# Editing a minibinder against a Leuconostoc methyltransferase

The target was methylated-DNA--[protein]-cysteine S-methyltransferase from Leuconostoc.

Target sequence: MIKYETITFLDGHLTLFERDGHLVFISLANDGVAEFLSEYQGYELEQDTLPVAQLFHEYENGLPVDWTRVPIDFLSGTEFQKSVWRMLNQFKGTLTYSQLAAKVGRPRAIRAVASAVGKNPLPIINACHRILPKSGGAGKFRYGTLVKTQLLTLEGIKID

Starting binder sequence: SRPIEEFEEAVARPERWSDPEVRSDFVYMLYPAALLEREGDVARLRRLYDAVAAARERNGGKLPPPLERVFELLARQLARQ

Folding the sequences together gives this model.
């Protein structure tokens, strides 16, 4: 059984998915349940109120949240993908993709790391929005550049 | 109970309120507070609220912004009980 809640977040929606008290998926899509079902099969879903949603409301208001204290789990993914996603949960500040590749012990696997970043199941908590291109600007983000820029602004990170 | 005791201790020590880790811990307490609200544990919610209210009174009705926000949200959670 996976419980989910959709909340208003920024200018859109945030859908949170929990199993056994662990966040397992976060969607910034308009229809987060549809996105979950496109990624995962065989799970029973139930709409509920999730206590963790309160932290996302506070994050949206600009208060500091230590996401490393939120219980998370991964429903799927290779061990390599999970190592990238765990690093996205823990690193501070910003990194380029090549810096992230070095941090996960795979400095030559930049394309594979970028692919794993794009498949991050837990945006915000795993800070894929703080991985920035070497060339400057905000770069790509699964839910669009506007949302990535909004997250960076909430965290006080300026992009030139 | 231990998270509640740690919260009460930090709230009672205004000299610690400028520490970013302490401020993050204040915001974070809202997650276990939301669990307590869901479970209907009004006594523990009241305990959290009272700790902040007492600190506010001791400091001339002033709290740092993260703790002010926590105070507001605990009040709303209690009002829903």
């Amino acid at each position: 059984m996976i419980k989910y809640e959709t909340i208003t977040f920024l200018d859109g929606h945030l859908t949170l998915f929990e199993r056994d008290g662990h966040l397992v998926f976060i969607s910034l899509a308009n229809d987060g349940v549809a996105e979950f079902l496109s990624e995962y099969q065989g799970y029973e879903l139930e709409q509920d109120t999730l206590p963790v949603a309160q932290l996302f409301h506070e994050y949206e208001n600009g208060l500091p949240v230590d996401w490393t204290r939120v219980p998370i789990d991964f429903l799927s993914g290779t061990e390599f993908q999970k190592s990238v996603w765990r690093m996205l949960n823990q690193f501070k500040g910003t990194l380029t993709y090549s810096q992230l590749a070095a941090k996960v012990g795979r400095p030559r696997a930049i394309r594979a790391v970028a692919s794993a970043v794009g498949k991050n199941p837990l945006p915000i908590i795993n800070a894929c929005h703080r991985i920035l291109p070497k060339s400057g600007g905000a770069g790509k983000f699964r839910y669009g550049t506007l949302v990535k820029t909004q997250l960076l602004t909430l965290e006080g990170i300026k992009i030139d | 109970s231990r998270p509640i005791e740690e919260f009460e201790e930090a709230v009672a020590r205004p000299e610690r309120w400028s520490d970013p880790e302490v401020r993050s811990d204040f915001v974070y307490m809202l997650y276990p507070a939301a669990l307590l609200e869901r479970e209907g544990d009004v006594a523990r919610l009241r305990r959290l609220y009272d700790a902040v209210a007492a600190a506010r009174e001791r400091n001339g009705g002033k709290l740092p912004p993260p703790l002010e926000r926590v105070f507001e949200l605990l009040a709303r959670q209690l009002a829903r009980q």

Every structure and outcome described here came from a model's prediction, not from an experiment.

## Glutamate in place of Pro66

The variant with glutamate in place of the binder's Pro66 showed a predicted gain in affinity over the starting design. In helix 4, proline had only grazed target Leu63, whereas glutamate lay against both Leu63 and Pro64. Its longer side chain probably reached more of this nonpolar patch. This variant became the current lead.

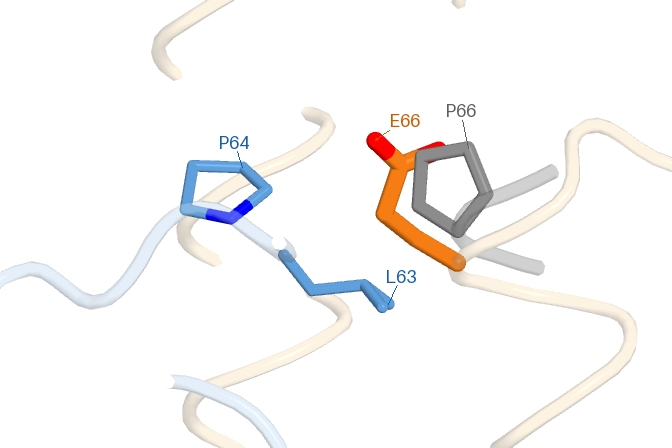
Glutamate (orange) in place of binder Pro66 (gray), with target Leu63 and Pro64 (blue). Throughout, dashed lines are the polar contacts of just the one model drawn; the text goes by what most predictions agree on, which may be fewer bonds.

## Methionine in place of Arg38

In this model, methionine in place of Arg38 appeared to leave the binder far worse at binding. The arginine, in helix 2, had rested against target Pro51 in the current lead. The variant could not be placed reliably, so no new contacts explained why an uncharged chain served so poorly.

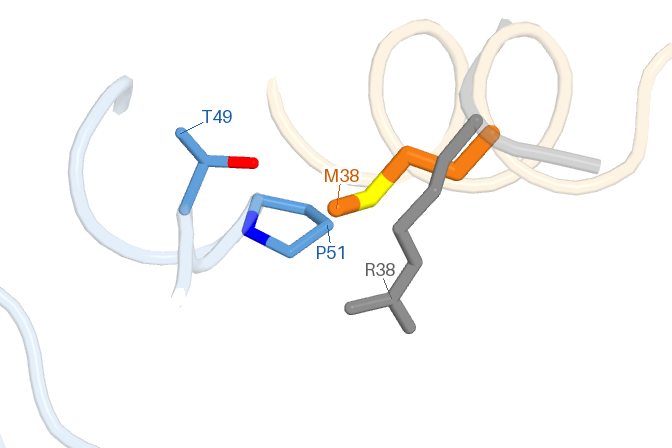
Methionine in place of Arg38, overlaid on the earlier pose, with target Thr49 and Pro51.

## Asparagine in place of Asp25, leucine in place of Arg38

Against the current lead, the variant with asparagine in place of Asp25 and leucine in place of Arg38 lost heavily on predicted affinity. No dependable binding arrangement emerged. Binder Asp25, in helix 2, had formed a salt bridge with target Arg69 while lying near the like charge of target Asp66. A neutral amide would remove both attraction and repulsion, but its effect could not be separated from the leucine's.

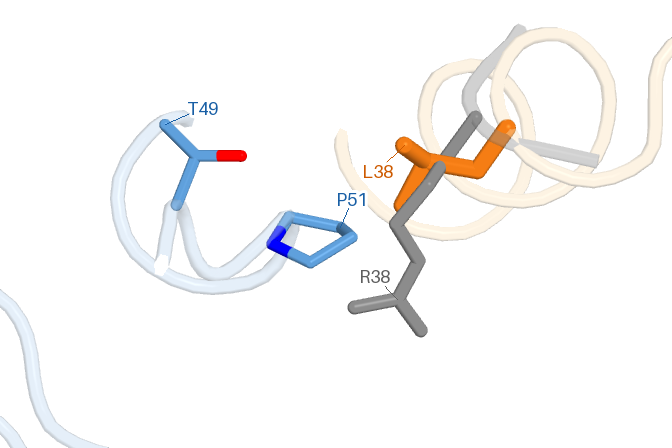
Leucine in place of Arg38, overlaid on the earlier pose, with target Thr49 and Pro51.

## Leucine in place of Arg38

The predicted change in binding for leucine in place of Arg38 alone was a large decrease. Placement was again uncertain, so leucine was damaging even without the asparagine. Since both methionine and leucine could offer nonpolar surface to target Pro51, arginine's charge or reach probably mattered.

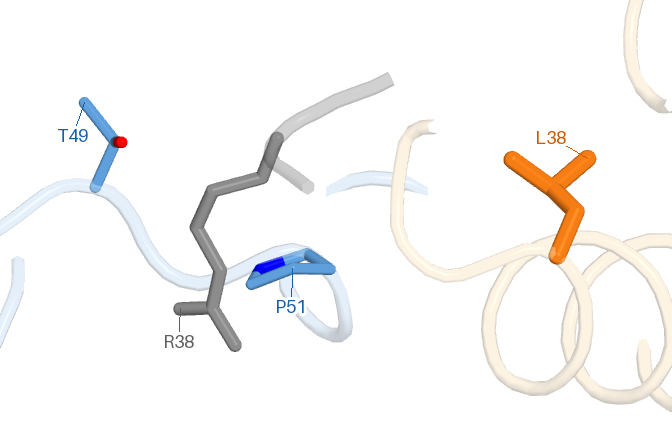
Leucine alone in place of Arg38, overlaid on the earlier pose, with target Thr49 and Pro51.

## Glycine in place of Ser18, alanine in place of Ser24

The variant with glycine in place of Ser18 and alanine in place of Ser24 showed a large computed gain in affinity. Binder position 18, in a loop, made no lasting target contact before or after. In helix 2, Ser24 had hydrogen-bonded to the backbone of target Asp66, whereas alanine nestled against Pro64, Val65 and Asp66. Binder Val27 also traded target Leu63 for Glu58.

A snug methyl group was a plausible explanation, although neither edit was tested alone. Both were carried into the current lead.

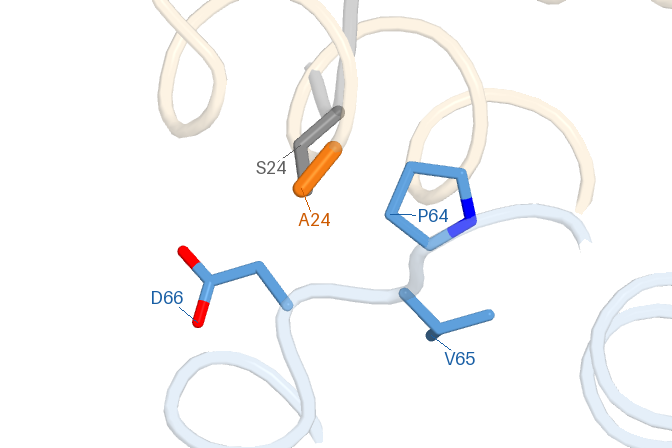
Alanine in place of Ser24, with target Pro64, Val65 and Asp66.

## Tyrosine in place of Val27

In this model, tyrosine in place of Val27 appeared to weaken binding greatly. The valine, in helix 2, had sat against target Glu58 and Pro64, while the variant found no convincing fit. The aromatic ring was probably too large for that space.

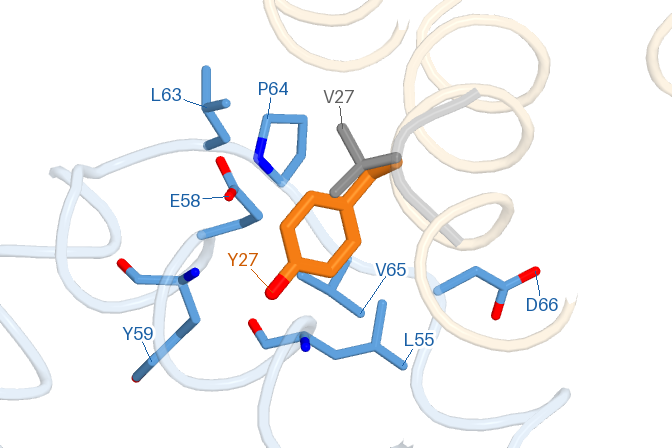
Tyrosine in place of Val27, overlaid on the earlier pose, with target residues including Glu58, Leu63 and Pro64.

## Asparagine in place of Ala24

Against the current lead, asparagine in place of Ala24 lost by a wide margin on predicted affinity. Alanine had fitted against target Pro64, Val65 and Asp66, and the variant had no reliable placement. That stretch seemed to leave little room for a larger, polar group.

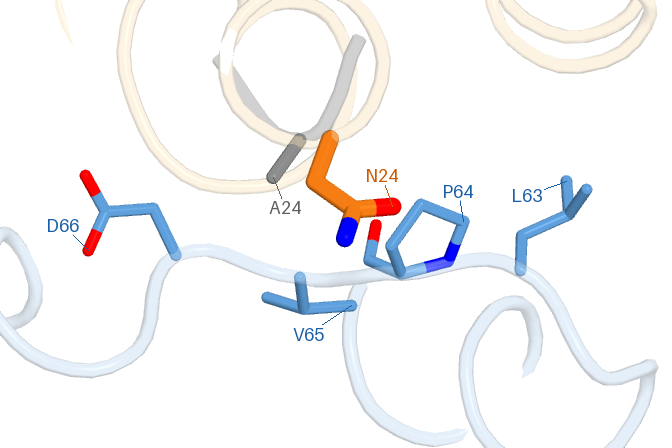
Asparagine in place of Ala24, overlaid on the earlier pose, with target Leu63 through Asp66.

## Histidine in place of Ala24, alanine in place of Arg38

For histidine in place of Ala24 with alanine in place of Arg38, predicted binding decreased sharply. The model settled on no clear complex. Histidine may have crowded target Pro64 through Asp66, and alanine may have fallen short of target Pro51; either could have accounted for the loss.

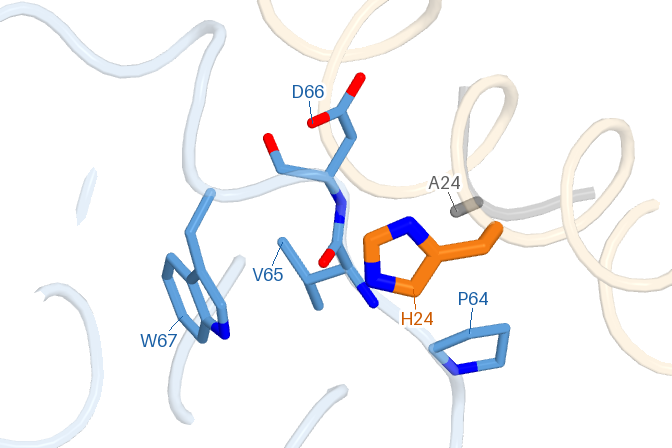
Histidine in place of Ala24, overlaid on the earlier pose, with target Pro64 through Trp67.

## Tyrosine in place of Ala24, isoleucine in place of Tyr31

The variant with tyrosine in place of Ala24 and isoleucine in place of Tyr31 showed a large predicted loss in affinity. The new tyrosine kept target Pro64 and Asp66 but lost Val65. Further along helix 2, isoleucine kept target Val52 and Leu55 but lost Pro51. Target Arg69 also exchanged its salt bridge to binder Glu6 for one to Glu21, which now lay near the like charge of target Asp66. The redistributed bulk probably shifted the binder.

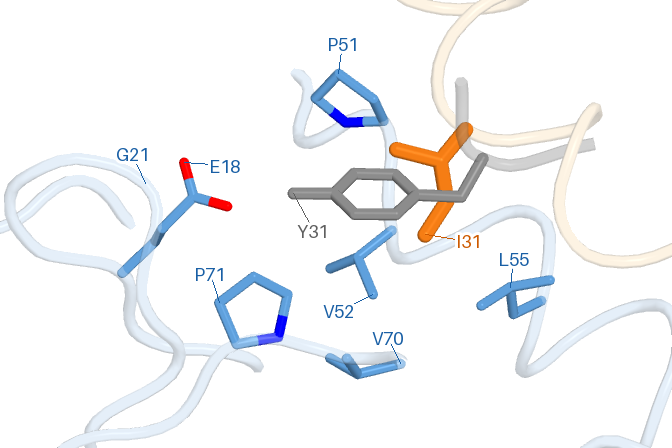
Isoleucine in place of Tyr31, with target residues including Pro51, Val52 and Leu55.

## Asparagine in place of Arg23, isoleucine in place of Tyr31

In this model, asparagine in place of Arg23 with isoleucine in place of Tyr31 appeared to make a far poorer binder. Position 23, in helix 2, lost a glancing contact with target Pro64, and isoleucine again missed target Pro51. Binder Ala24 also slipped off target Pro64 and Val65. The repeated pattern suggested that the ring of Tyr31 mattered, though isoleucine was never tried alone.

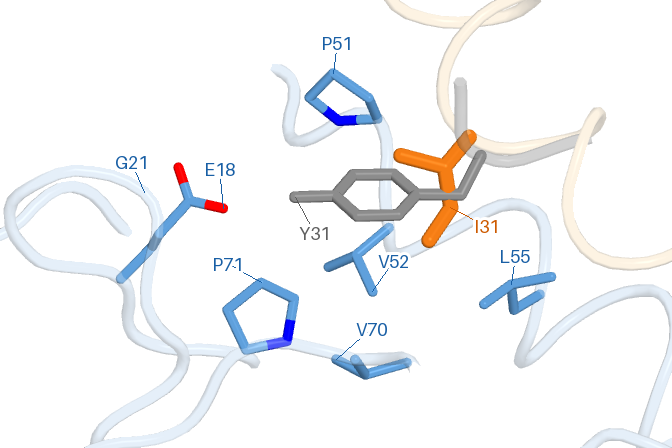
Isoleucine in place of Tyr31, with target residues including Pro51, Val52, Leu55 and Pro71.

## Lysine in place of Pro3

Against the current lead, lysine in place of Pro3 lost on predicted affinity. Both residues, in helix 1, only brushed target Arg69, so the contacts did not explain the result. Repulsion between positive charges was one possibility.

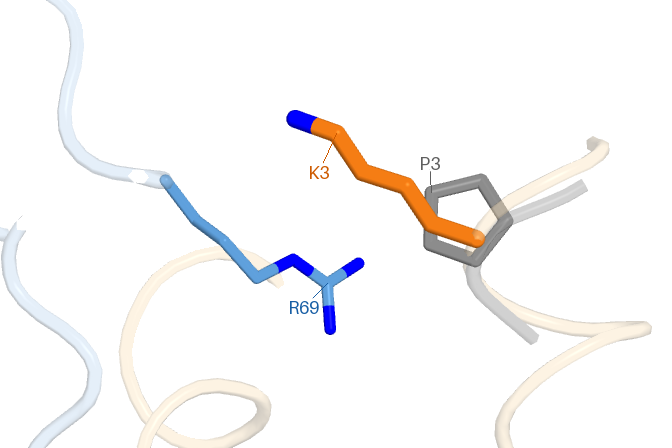
Lysine in place of Pro3, with target Arg69.

## Valine in place of binder Arg69

For valine in place of the binder's Arg69, predicted binding was essentially unchanged. This helix 4 position gave up a salt bridge with target Glu58 but still leaned against Glu58 and Leu63, suggesting that the bridge was dispensable while the packing remained. The current lead kept its arginine.

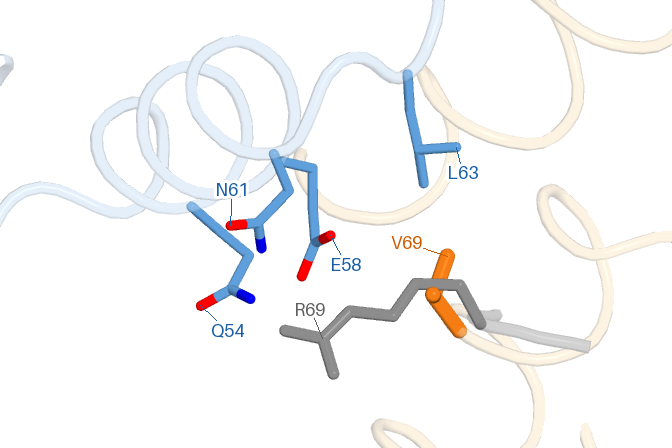
Valine in place of binder Arg69, with target Gln54, Glu58, Asn61 and Leu63.

## Isoleucine in place of Glu6

The variant with isoleucine in place of Glu6 showed a large computed loss in affinity. From helix 1, glutamate had formed a salt bridge with target Arg69, whereas isoleucine made no consistent contact. Binder Ala24 also came away from target Pro64, Val65 and Asp66, although new contacts appeared elsewhere. This bridge may therefore have helped to seat the binder.

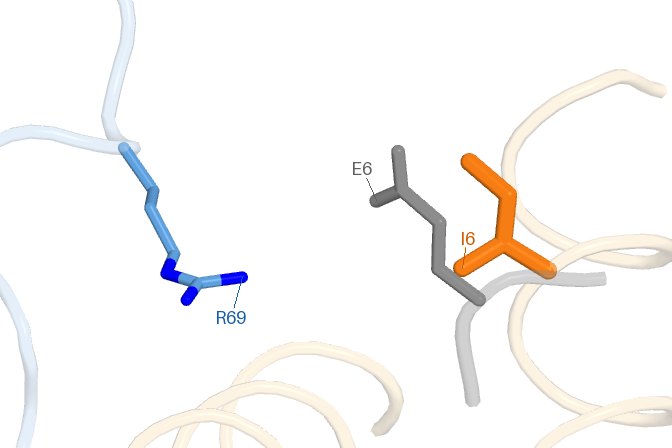
Isoleucine in place of Glu6, with target Arg69.

## Glycine in place of Ala34

In this model, glycine in place of Ala34 appeared to leave the binder far better at binding. Alanine, in helix 2, had pressed against target Pro51; glycine scarcely met it, and binder Leu73 in helix 4 gained contact with target Gln54. Glycine usually destabilizes helices, but removing the methyl group may have let this binder settle more favorably. The variant became the current lead.

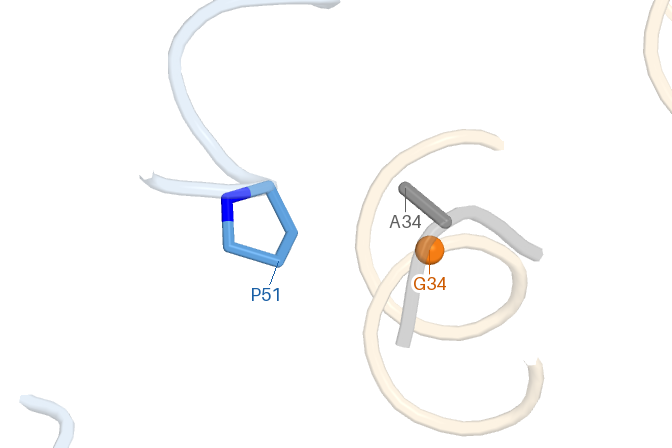
Glycine in place of Ala34, with target Pro51.

## Tyrosine in place of Val27, tryptophan in place of Tyr31

Against the current lead, the variant with tyrosine in place of Val27 and tryptophan in place of Tyr31 lost heavily on predicted affinity. Val27 had touched target Glu58, Leu63 and Pro64, and Tyr31 had lain among target Pro51, Val52, Leu55 and Pro71. The bulkier pair yielded no trustworthy complex. Tyrosine at 27 had already been damaging alone, so tryptophan's effect remained unknown.

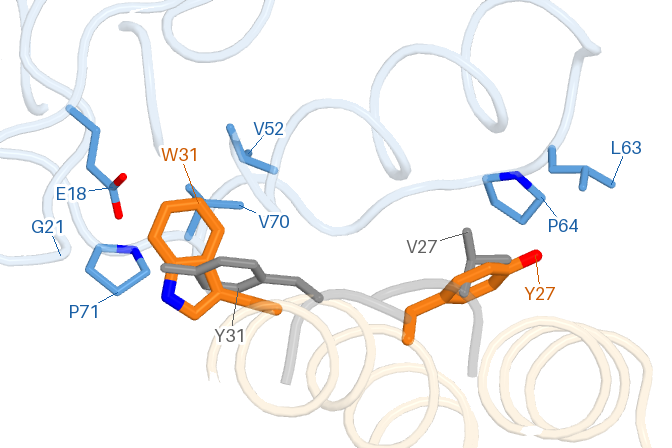
Tyrosine in place of Val27 and tryptophan in place of Tyr31, with target residues including Val52, Leu63, Pro64 and Pro71.

## Asparagine in place of Glu6, isoleucine in place of Tyr31

The predicted change in binding for asparagine in place of Glu6 with isoleucine in place of Tyr31 was a steep decrease. The variant's position was unresolved. The edits removed both a charge paired with target Arg69 and the ring beside target Pro51 and Pro71, and either could have been responsible.

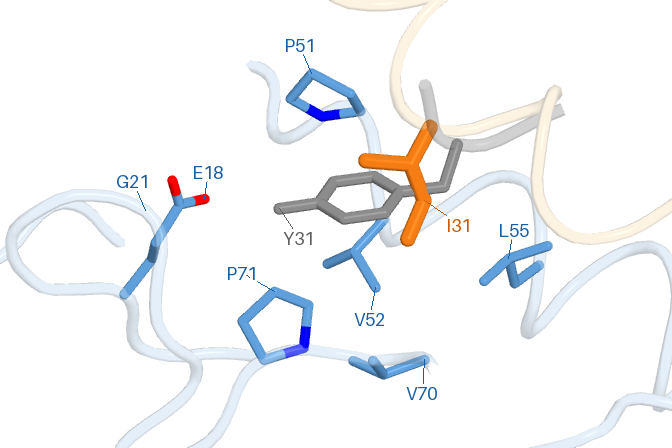
Isoleucine in place of Tyr31, with target residues including Pro51, Val52, Leu55 and Pro71.

## Leucine in place of Ala24, aspartate in place of binder Arg69

The variant with leucine in place of Ala24 and aspartate in place of binder Arg69 showed a large predicted loss in affinity. It could not be positioned with confidence. Ala24 had lain close enough to target Asp66 for their backbones to hydrogen-bond, an approach that leucine may have blocked. Aspartate, meanwhile, may have repelled target Glu58, the arginine's former partner.

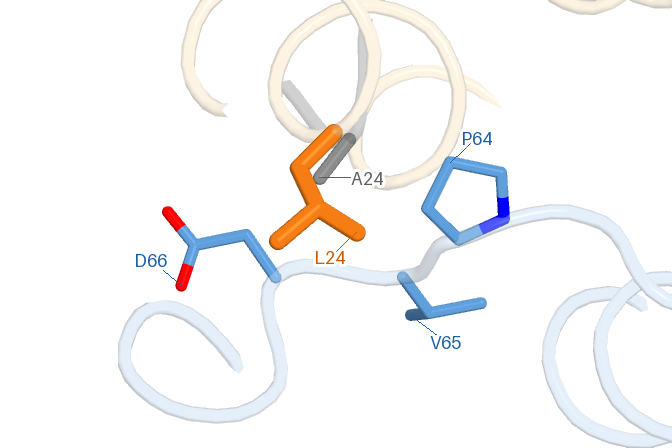
Leucine in place of Ala24, overlaid on the earlier pose, with target Pro64, Val65 and Asp66.

## The final design

The best design carried glycine in place of Ser18, alanine in place of Ser24, glycine in place of Ala34 and glutamate in place of Pro66. It was predicted to bind far better than the start, with a confidently modelled interface.

Final binder sequence: SRPIEEFEEAVARPERWGDPEVRADFVYMLYPAGLLEREGDVARLRRLYDAVAAARERNGGKLPPELERVFELLARQLARQ

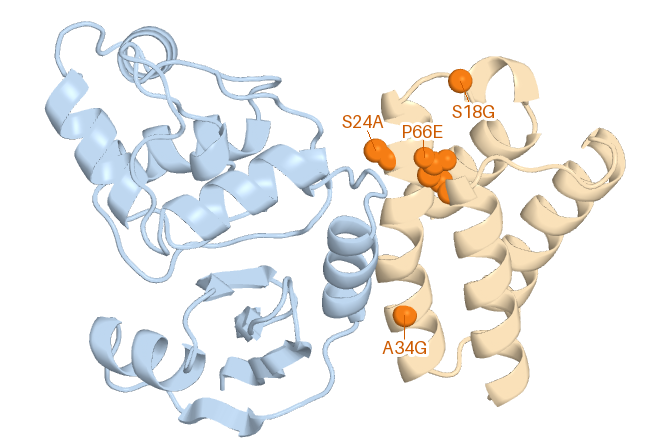
The final complex, with the target pale blue, the binder pale orange and side chains that differ from the start as orange spheres.

## What the predictions favored

Binder helix 2 carried most of the interface. The predictions favored small residues where it approached the target closely: alanine at 24 against target Pro64 through Asp66, valine at 27 beside target Leu63, and glycine at 34 near target Pro51. They also favored keeping tyrosine at 31 on the target's nonpolar patch around Val52 and Leu55, and arginine at 38 against target Pro51.

Outside that helix, they favored a negative charge at binder position 6 for target Arg69, and glutamate over proline at binder position 66. Binder position 69 accepted either arginine or valine against target Glu58 and Leu63.

They argued against added bulk at binder positions 24 and 27, nonpolar replacements for Glu6 or Arg38, and lysine at 3. Isoleucine at 31 also looked worth avoiding, though that evidence came only from paired edits.